Biochemist: The target is a PIN domain-containing protein from Gammaproteobacteria: MNNRVLCDTCILIDFANGRSRQLADLHSQNIQLFINPVIELELLQGARNKTEMQKLEKILSMFHHLEMPSEVFSVARQLIKQYSLSHGLRLADALIAATALVYGLELLTVNKKDFRFVPKLVLYTK

The starting nanobody, numbered sequentially along its chain, is: QVQLQESGGGLVMTGGSLRLSCAVSGRTSSIRTMAWFRQAPGKEREFVSGMRVSVGVTYSADSVKDRFTISRDKTKNTVYLQMNSLKPEDTAVYYCAASGEFVGNGTIEVEDFDYWGQGTQVTVSS

Modelled complex:
């Protein structure tokens, strides 16, 4: 019943490629959709031409964009130290998880196994 | 060490308002979550409202979310609970609590908090 969700890059990619209606459905239910700069840049980096870039910018406009204050980087550092060797936690995922923790957001992702080991992180399920 | 001291409790009529204060001192840079709990006679201590201190995100128990607001004055190291539209069932001892961990993404338990104030009595009369 959390009204606010941080959306992982994979969710935006699936939406942009027409493989999922999940974002449209959540938006129509007045669930607030959030992203951070890592998610935005990962999405935009995937554009292959100007037309795709414009499409992705339009998709990004439907989201609330979070800042990443210094505490997000401190938490990400701790997550990397604890889970990079044991679970293969990568830079982008650490920053995404840290953002969810610092802002108290549930994380929507298709790659639940990449995140479920993170203490106190709640994955969105519905 | 972190020390917490509540003030602002008292007797108030049904429908009235009170603002509780929690003065925070000591090593405050380690605090990630601040919260208010309450305990009525013969009942378990229960969560009322909480805050992620670095980003100011707040959350409250359903029973109070339209009436109670947690806030913080960073310059005074003080956390507040504004209680409006008070009811007799709000009568309790109110406790300020702090944690070095992110609390509130899921269940919120007394055991999640490391530091506690002594409590302040709020009595709501009909």
């Amino acid at each position: 019943m959390n009204n606010r969700v941080l959306c992982d890059t994979c969710i935006l990619i699936d939406f942009a490629n027409g493989r999922s209606r999940q974002l449209a459905d959540l938006h129509s239910q007045n669930i607030q959709l959030f992203i951070n700069p890592v998610i935005e840049l990962e999405l935009l980096q995937g554009a292959r031409n100007k037309t795709e870039m414009q499409k992705l910018e339009k998709i990004l406009s439907m989201f609330h964009h979070l800042e990443m204050p210094s505490e997000v980087f401190s938490v990400a550092r701790q997550l990397i130290k604890q889970y990079s060797l044991s679970h293969g936690l990568r830079l982008a995922d650490a920053l995404i998880a840290a953002t969810a923790l610092v802002y108290g957001l549930e994380l929507l992702t298709v790659n639940k196994k990449d995140f479920r080991f993170v203490p106190k992180l709640v994955l969105y399920t519905k | 060490q972190v020390q917490l001291q509540e003030s602002g409790g008292g007797l108030v009529m049904t429908g009235g308002s009170l603002r509780l204060s929690c003065a925070v001192s000591g090593r405050t840079s380690s605090i990630r979550t601040m919260a208010w709990f309450r305990q009525a006679p013969g009942k378990e201590r229960e969560f009322v409202s909480g805050m992620r201190v670095s980003v100011g995100v707040t959350y409250s128990a359903d029973s109070v979310k339209d009436r109670f607001t947690i806030s913080r004055d960073k310059t005074k190291n003080t956390v507040y609970l504004q209680m409006n539209s008070l009811k007799p069932e709000d009568t309790a001892v109110y406790y300020c609590a702090a944690s070095g961990e992110f609390v509130g993404n899921g269940t919120i338990e007394v055991e999640d908090f490391d530091y506690w104030g002594q409590g302040t009595q709020v009595t709501v009369s009909s």

Structural biologist: All structures and binding changes here are computational predictions, not measurements.

Biochemist: What does R32S+S54R+V57T do to the nanobody?

Structural biologist: R32 makes a salt bridge with target E71 and a hydrogen bond to Q78, S54 hydrogen-bonds to E71, and V57 grazes target R4 and Y103. The mutant is predicted to be deleterious. It has no reliable pose, and losing the bonds to E71 may be why.

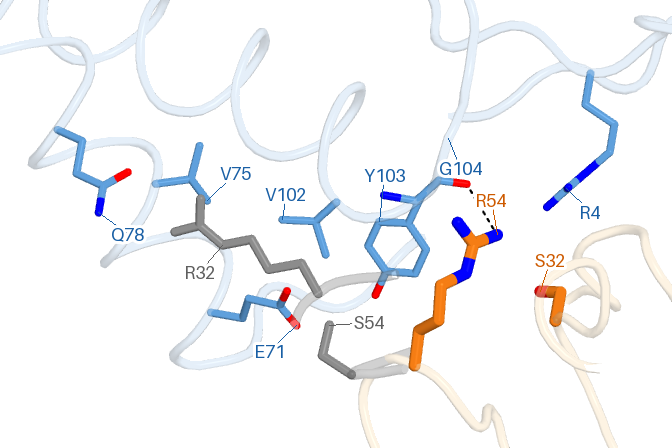
S54R and R32S near target E71 and Q78, with old side chains gray, new ones orange and target residues blue. Only one of the repeated predictions is pictured each time, with dashes for its possible hydrogen bonds; only those that persist from model to model count as bonds in the text.

Biochemist: And T33V+F102Y+N105A?

Structural biologist: T33 has no lasting contact. In CDR3, F102 lies against target E71, V75, L101 and V102, while N105 meets target G104 and V122 and hydrogen-bonds to the L105 backbone. This combination is computed to be strongly favorable and becomes the reference. Y102 keeps its packing and replaces S54 as a hydrogen-bond partner of E71, while A105 nestles against target G104, L105 and V122. This mutant alone cannot apportion the credit.

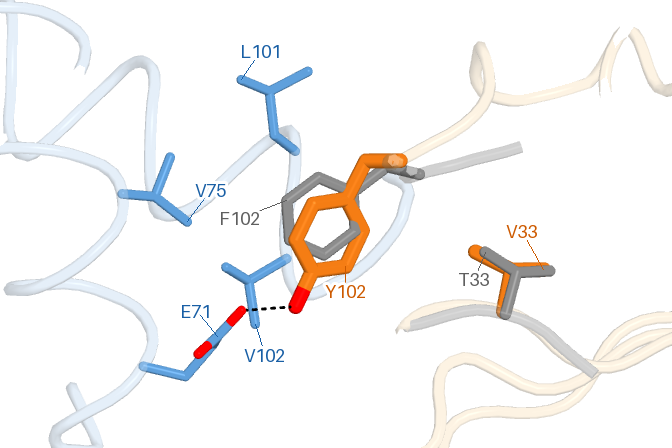
F102Y and T33V, with target E71, V75, L101 and V102.

Biochemist: What about R52S+A105V+G106Y?

Structural biologist: R52, in CDR2, hydrogen-bonds to the target's L101 backbone and leans on its Y103 and G104. A105 sits nearby, and G106 skims target N2. These swaps are expected to hurt badly. No dependable pose emerges, perhaps through losing the arginine or crowding CDR3.

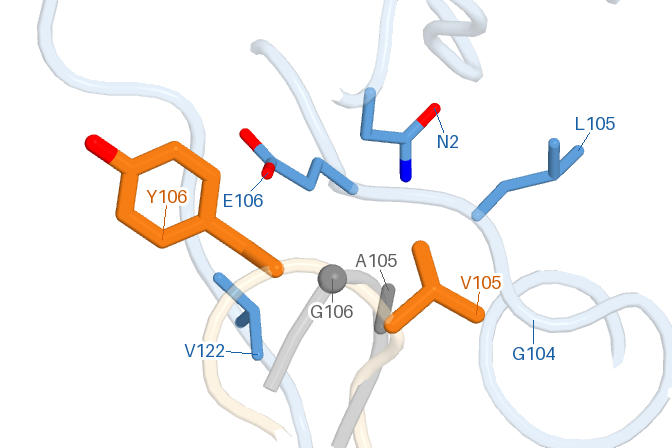
A105V and G106Y near target N2, G104, L105 and V122.

Biochemist: How does R52Y+Y59F+G106H fare?

Structural biologist: Besides R52 and G106, it replaces Y59, which brushes target R4. It is predicted to be very damaging. The placement is uncertain, but losing R52's bond to the backbone is again a suspect.

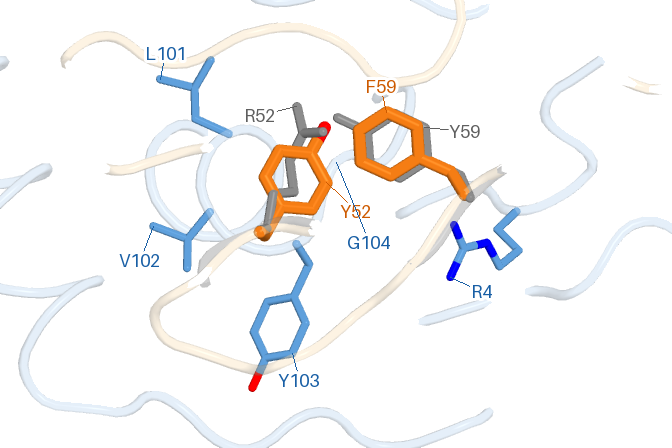
R52Y and Y59F overlaid on the reference pose, with target R4, L101 and Y103.

Biochemist: What does R32Y do alone?

Structural biologist: It removes CDR1's salt bridge with target E71 and is computed to be highly unfavorable. Lacking a credible pose, I can only infer that a neutral ring substitutes poorly for a positive charge.

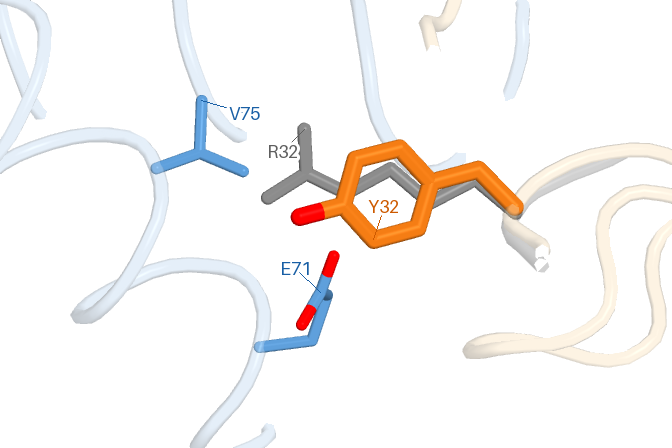
R32Y overlaid on the reference pose, with target E71 and V75.

Biochemist: And V57L?

Structural biologist: V57, in CDR2, only grazes target R4 and Y103. Leucine is expected to hurt considerably. There is no trustworthy pose, and such faint contacts do not explain the result.

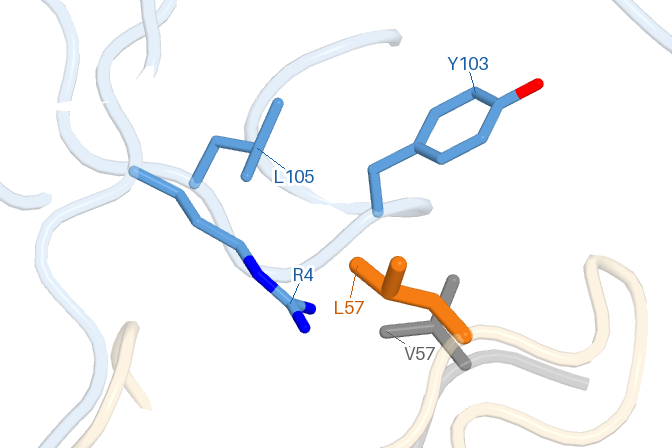
V57L near target R4, Y103 and L105.

Biochemist: What happens with R32I+Y59P+G106S?

Structural biologist: R32 pairs with target E71, while the other two lightly touch target R4 and N2. The mutant is predicted to be severely deleterious. Its pose is unresolved; the lost charge could matter, as could proline distorting the backbone.

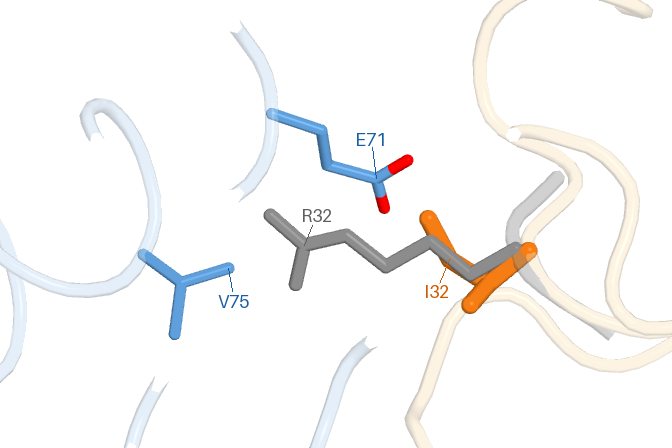
R32I with target E71 and V75.

Biochemist: How about Y102F?

Structural biologist: Y102 hydrogen-bonds to target E71 and covers V75, L101 and V102. Removing its hydroxyl is computed to be unfavorable. Phenylalanine keeps the packing and S54 regains its bond to E71, which suggests tyrosine's bond is the more valuable one.

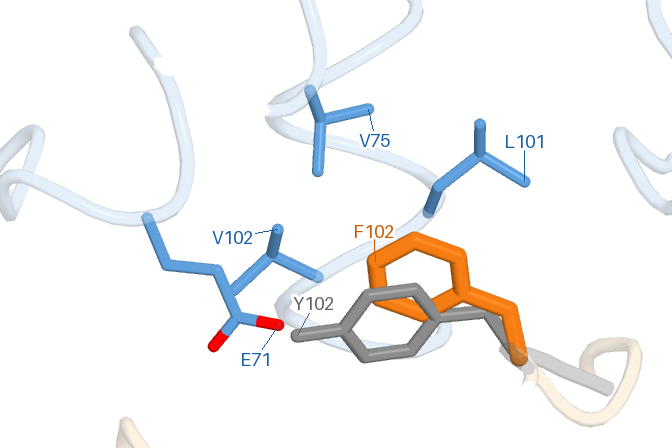
Y102F with target E71, V75, L101 and V102.

Biochemist: And R32D+S54D+Y102S?

Structural biologist: All three current residues contact target E71. Replacing them is predicted to be heavily damaging. No clear pose results; plausibly the aspartates repel E71, and serine leaves the hydrophobic patch uncovered.

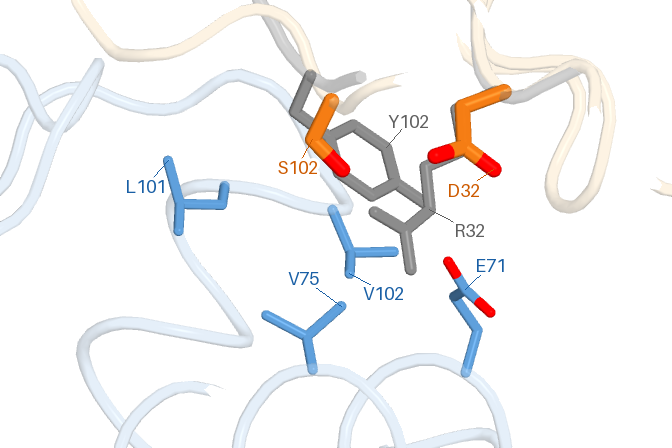
Y102S and R32D overlaid on the reference pose, with target E71, V75, L101 and V102.

Biochemist: What does S54Y do?

Structural biologist: S54, in CDR2, rests against target E71. Tyrosine is predicted to be beneficial and joins the reference. It contacts target P69 as well as E71 and hydrogen-bonds to S70, so its longer reach probably engages more surface.

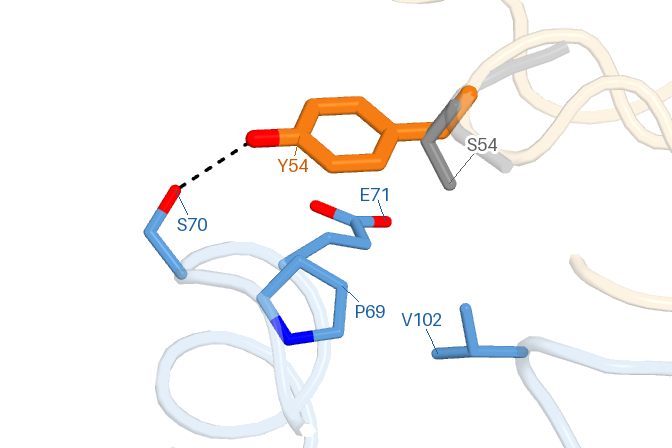
S54Y with target P69, S70 and E71.

Biochemist: What about G104D in the nanobody?

Structural biologist: That CDR3 glycine hardly reaches target K120 and V122. Aspartate is expected to hurt greatly. It meets V122, while Y102 loses target V75. Holding a short, charged side chain against a hydrophobic one may be costly.

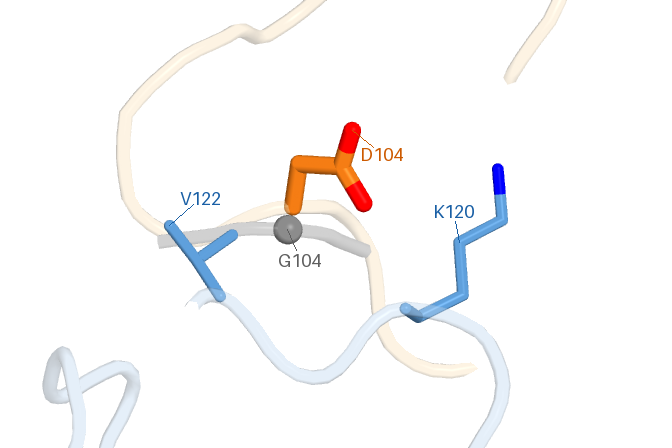
G104D with target K120 and V122.

Biochemist: How does Y102F fare with Y54 present?

Structural biologist: Y102 still bonds to target E71 and covers the hydrophobic patch. Here the swap is computed to be strongly unfavorable. F102 loses E71 entirely, and R52 loses its bond to target L101. Perhaps the cost is greater because S54 is no longer there to compensate.

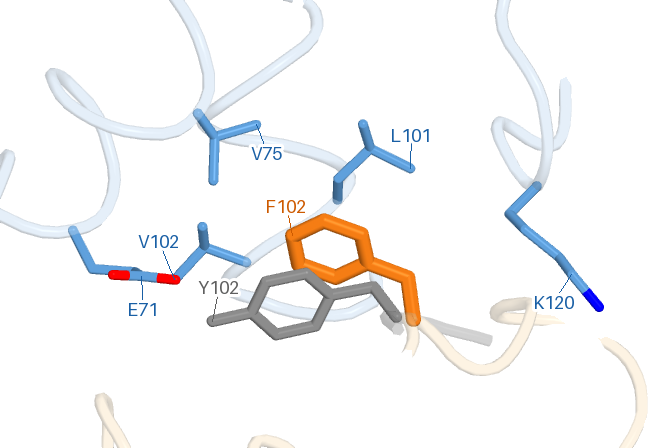
Y102F with target E71, V75, L101 and V102.

Biochemist: And V57T+Y102F+G104V?

Structural biologist: Nanobody V57 and G104 make only glancing contacts, whereas Y102 holds target E71. The set is predicted to be very deleterious. It cannot be placed reliably; Y102F may suffice to explain that, leaving the other swaps' effects unknown.

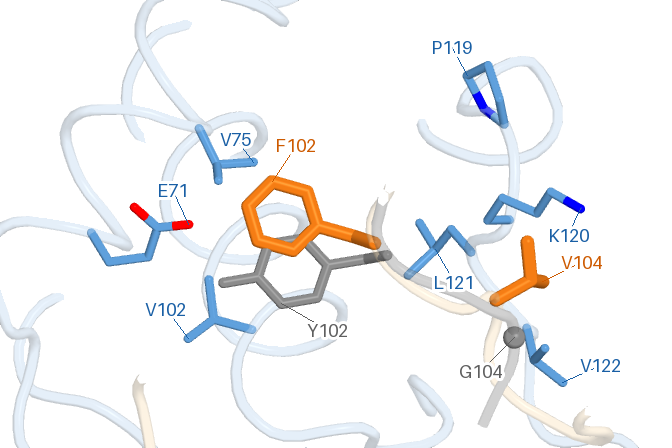
Y102F and G104V overlaid on the reference pose, with target E71, K120 and V122.

Biochemist: What happens with Y102R?

Structural biologist: The tyrosine spans target E71, V75, L101 and V102. Arginine is expected to hurt sharply. No convincing pose appears. Although arginine could pair with E71, it probably cannot replace the ring's hydrophobic packing.

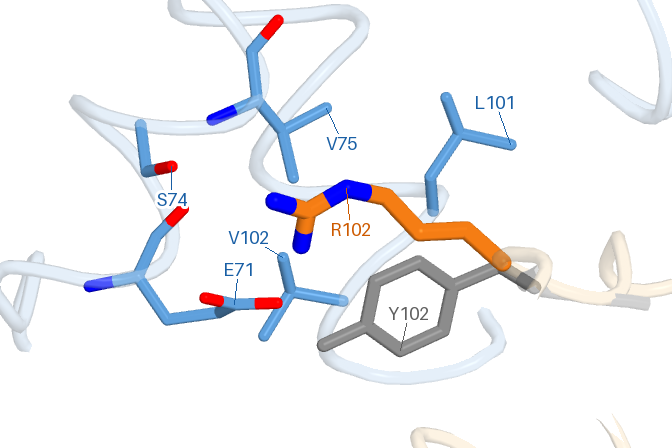
Y102R overlaid on the reference pose, with target E71, V75, L101 and V102.

Biochemist: How about A105N?

Structural biologist: A105 lies against target G104 and L105. Restoring asparagine is computed to be unfavorable. It hydrogen-bonds to the target's G104 backbone but loses L105, so compact nonpolar packing seems worth more here than a polar bond.

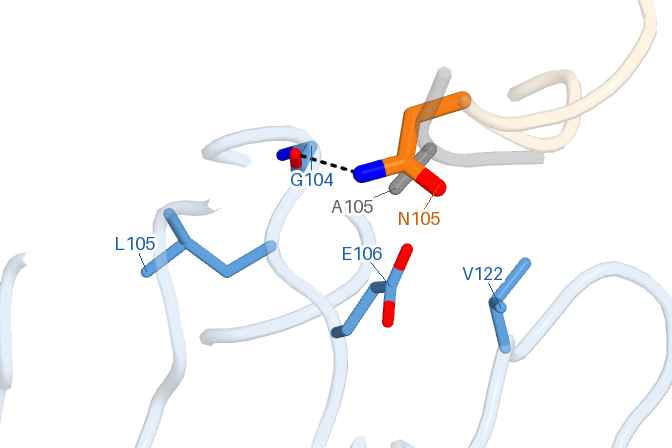
A105N with target G104, L105 and V122.

Biochemist: And G106E?

Structural biologist: G106 now just brushes target M1. Glutamate is predicted to be damaging. It settles against M1, and nanobody G104 gains a backbone hydrogen bond with target K120, but Y59, Y102 and A105 lose target M1, V75 and G104, respectively. Those losses may outweigh the gains.

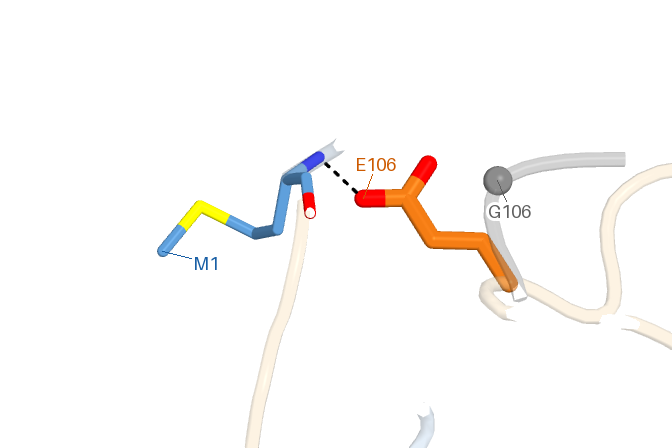
G106E with target M1.

Biochemist: What does A105P do?

Structural biologist: It replaces the alanine touching target G104 and L105. The swap is predicted to be neutral, so the reference keeps alanine. Proline retains target G104 and trades L105 for V122, apparently an even exchange between compact nonpolar residues.

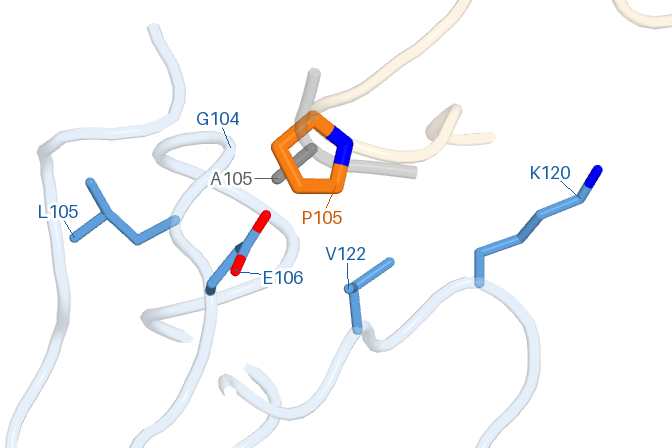
A105P with target G104, L105 and V122.

Biochemist: What about G104R in the nanobody?

Structural biologist: The glycine scarcely contacts target K120 and V122. Arginine is predicted to be advantageous and enters the reference. It lies against both, possibly using its long hydrocarbon stem while holding its charge clear, as aspartate could not. Y102 loses target V75 here too, so that loss alone does not explain G104D.

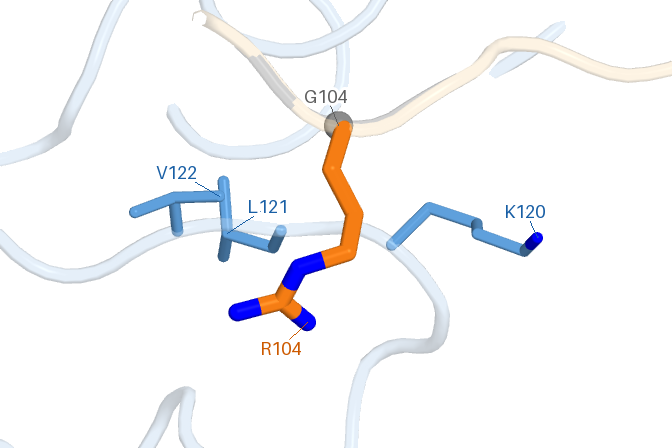
G104R with target K120, L121 and V122.

Biochemist: Which design comes out best overall?

Structural biologist: T33V+S54Y+F102Y+G104R+N105A, which is computed to be far more favorable than the start, with moderate confidence in its interface: QVQLQESGGGLVMTGGSLRLSCAVSGRTSSIRVMAWFRQAPGKEREFVSGMRVYVGVTYSADSVKDRFTISRDKTKNTVYLQMNSLKPEDTAVYYCAASGEYVRAGTIEVEDFDYWGQGTQVTVSS

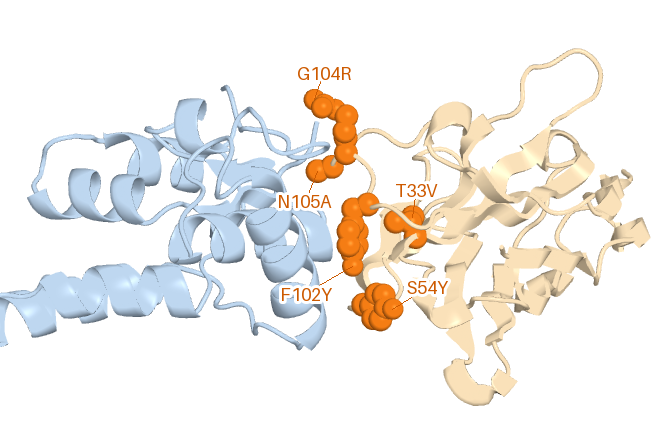
The final complex, with the target pale blue, the nanobody pale orange and side chains that differ from the start as orange spheres.

Biochemist: So what does this target want from a binder?

Structural biologist: The predictions favor surrounding target E71 with a positive charge at nanobody position 32 and tyrosines at 54 and 102. Y102 supplies both a hydroxyl for E71 and a ring for target L101 and V102. Y54 keeps only its E71 contact in the final model, so its bond to S70 is uncertain.

Along the target's L101 to L105 stretch, they favor R52 for backbone bonding, a hydrophobic V55, and alanine or proline at 105. A long arginine at nanobody position 104 suits target K120 and V122, while nanobody D112 forms a salt bridge with K120.

They disfavor phenylalanine or arginine at 102, leucine at 57, asparagine at 105, aspartate at 104 and glutamate at 106. Every mutant lacking R32 or R52 is also expected to hurt binding, although R52 is never swapped alone.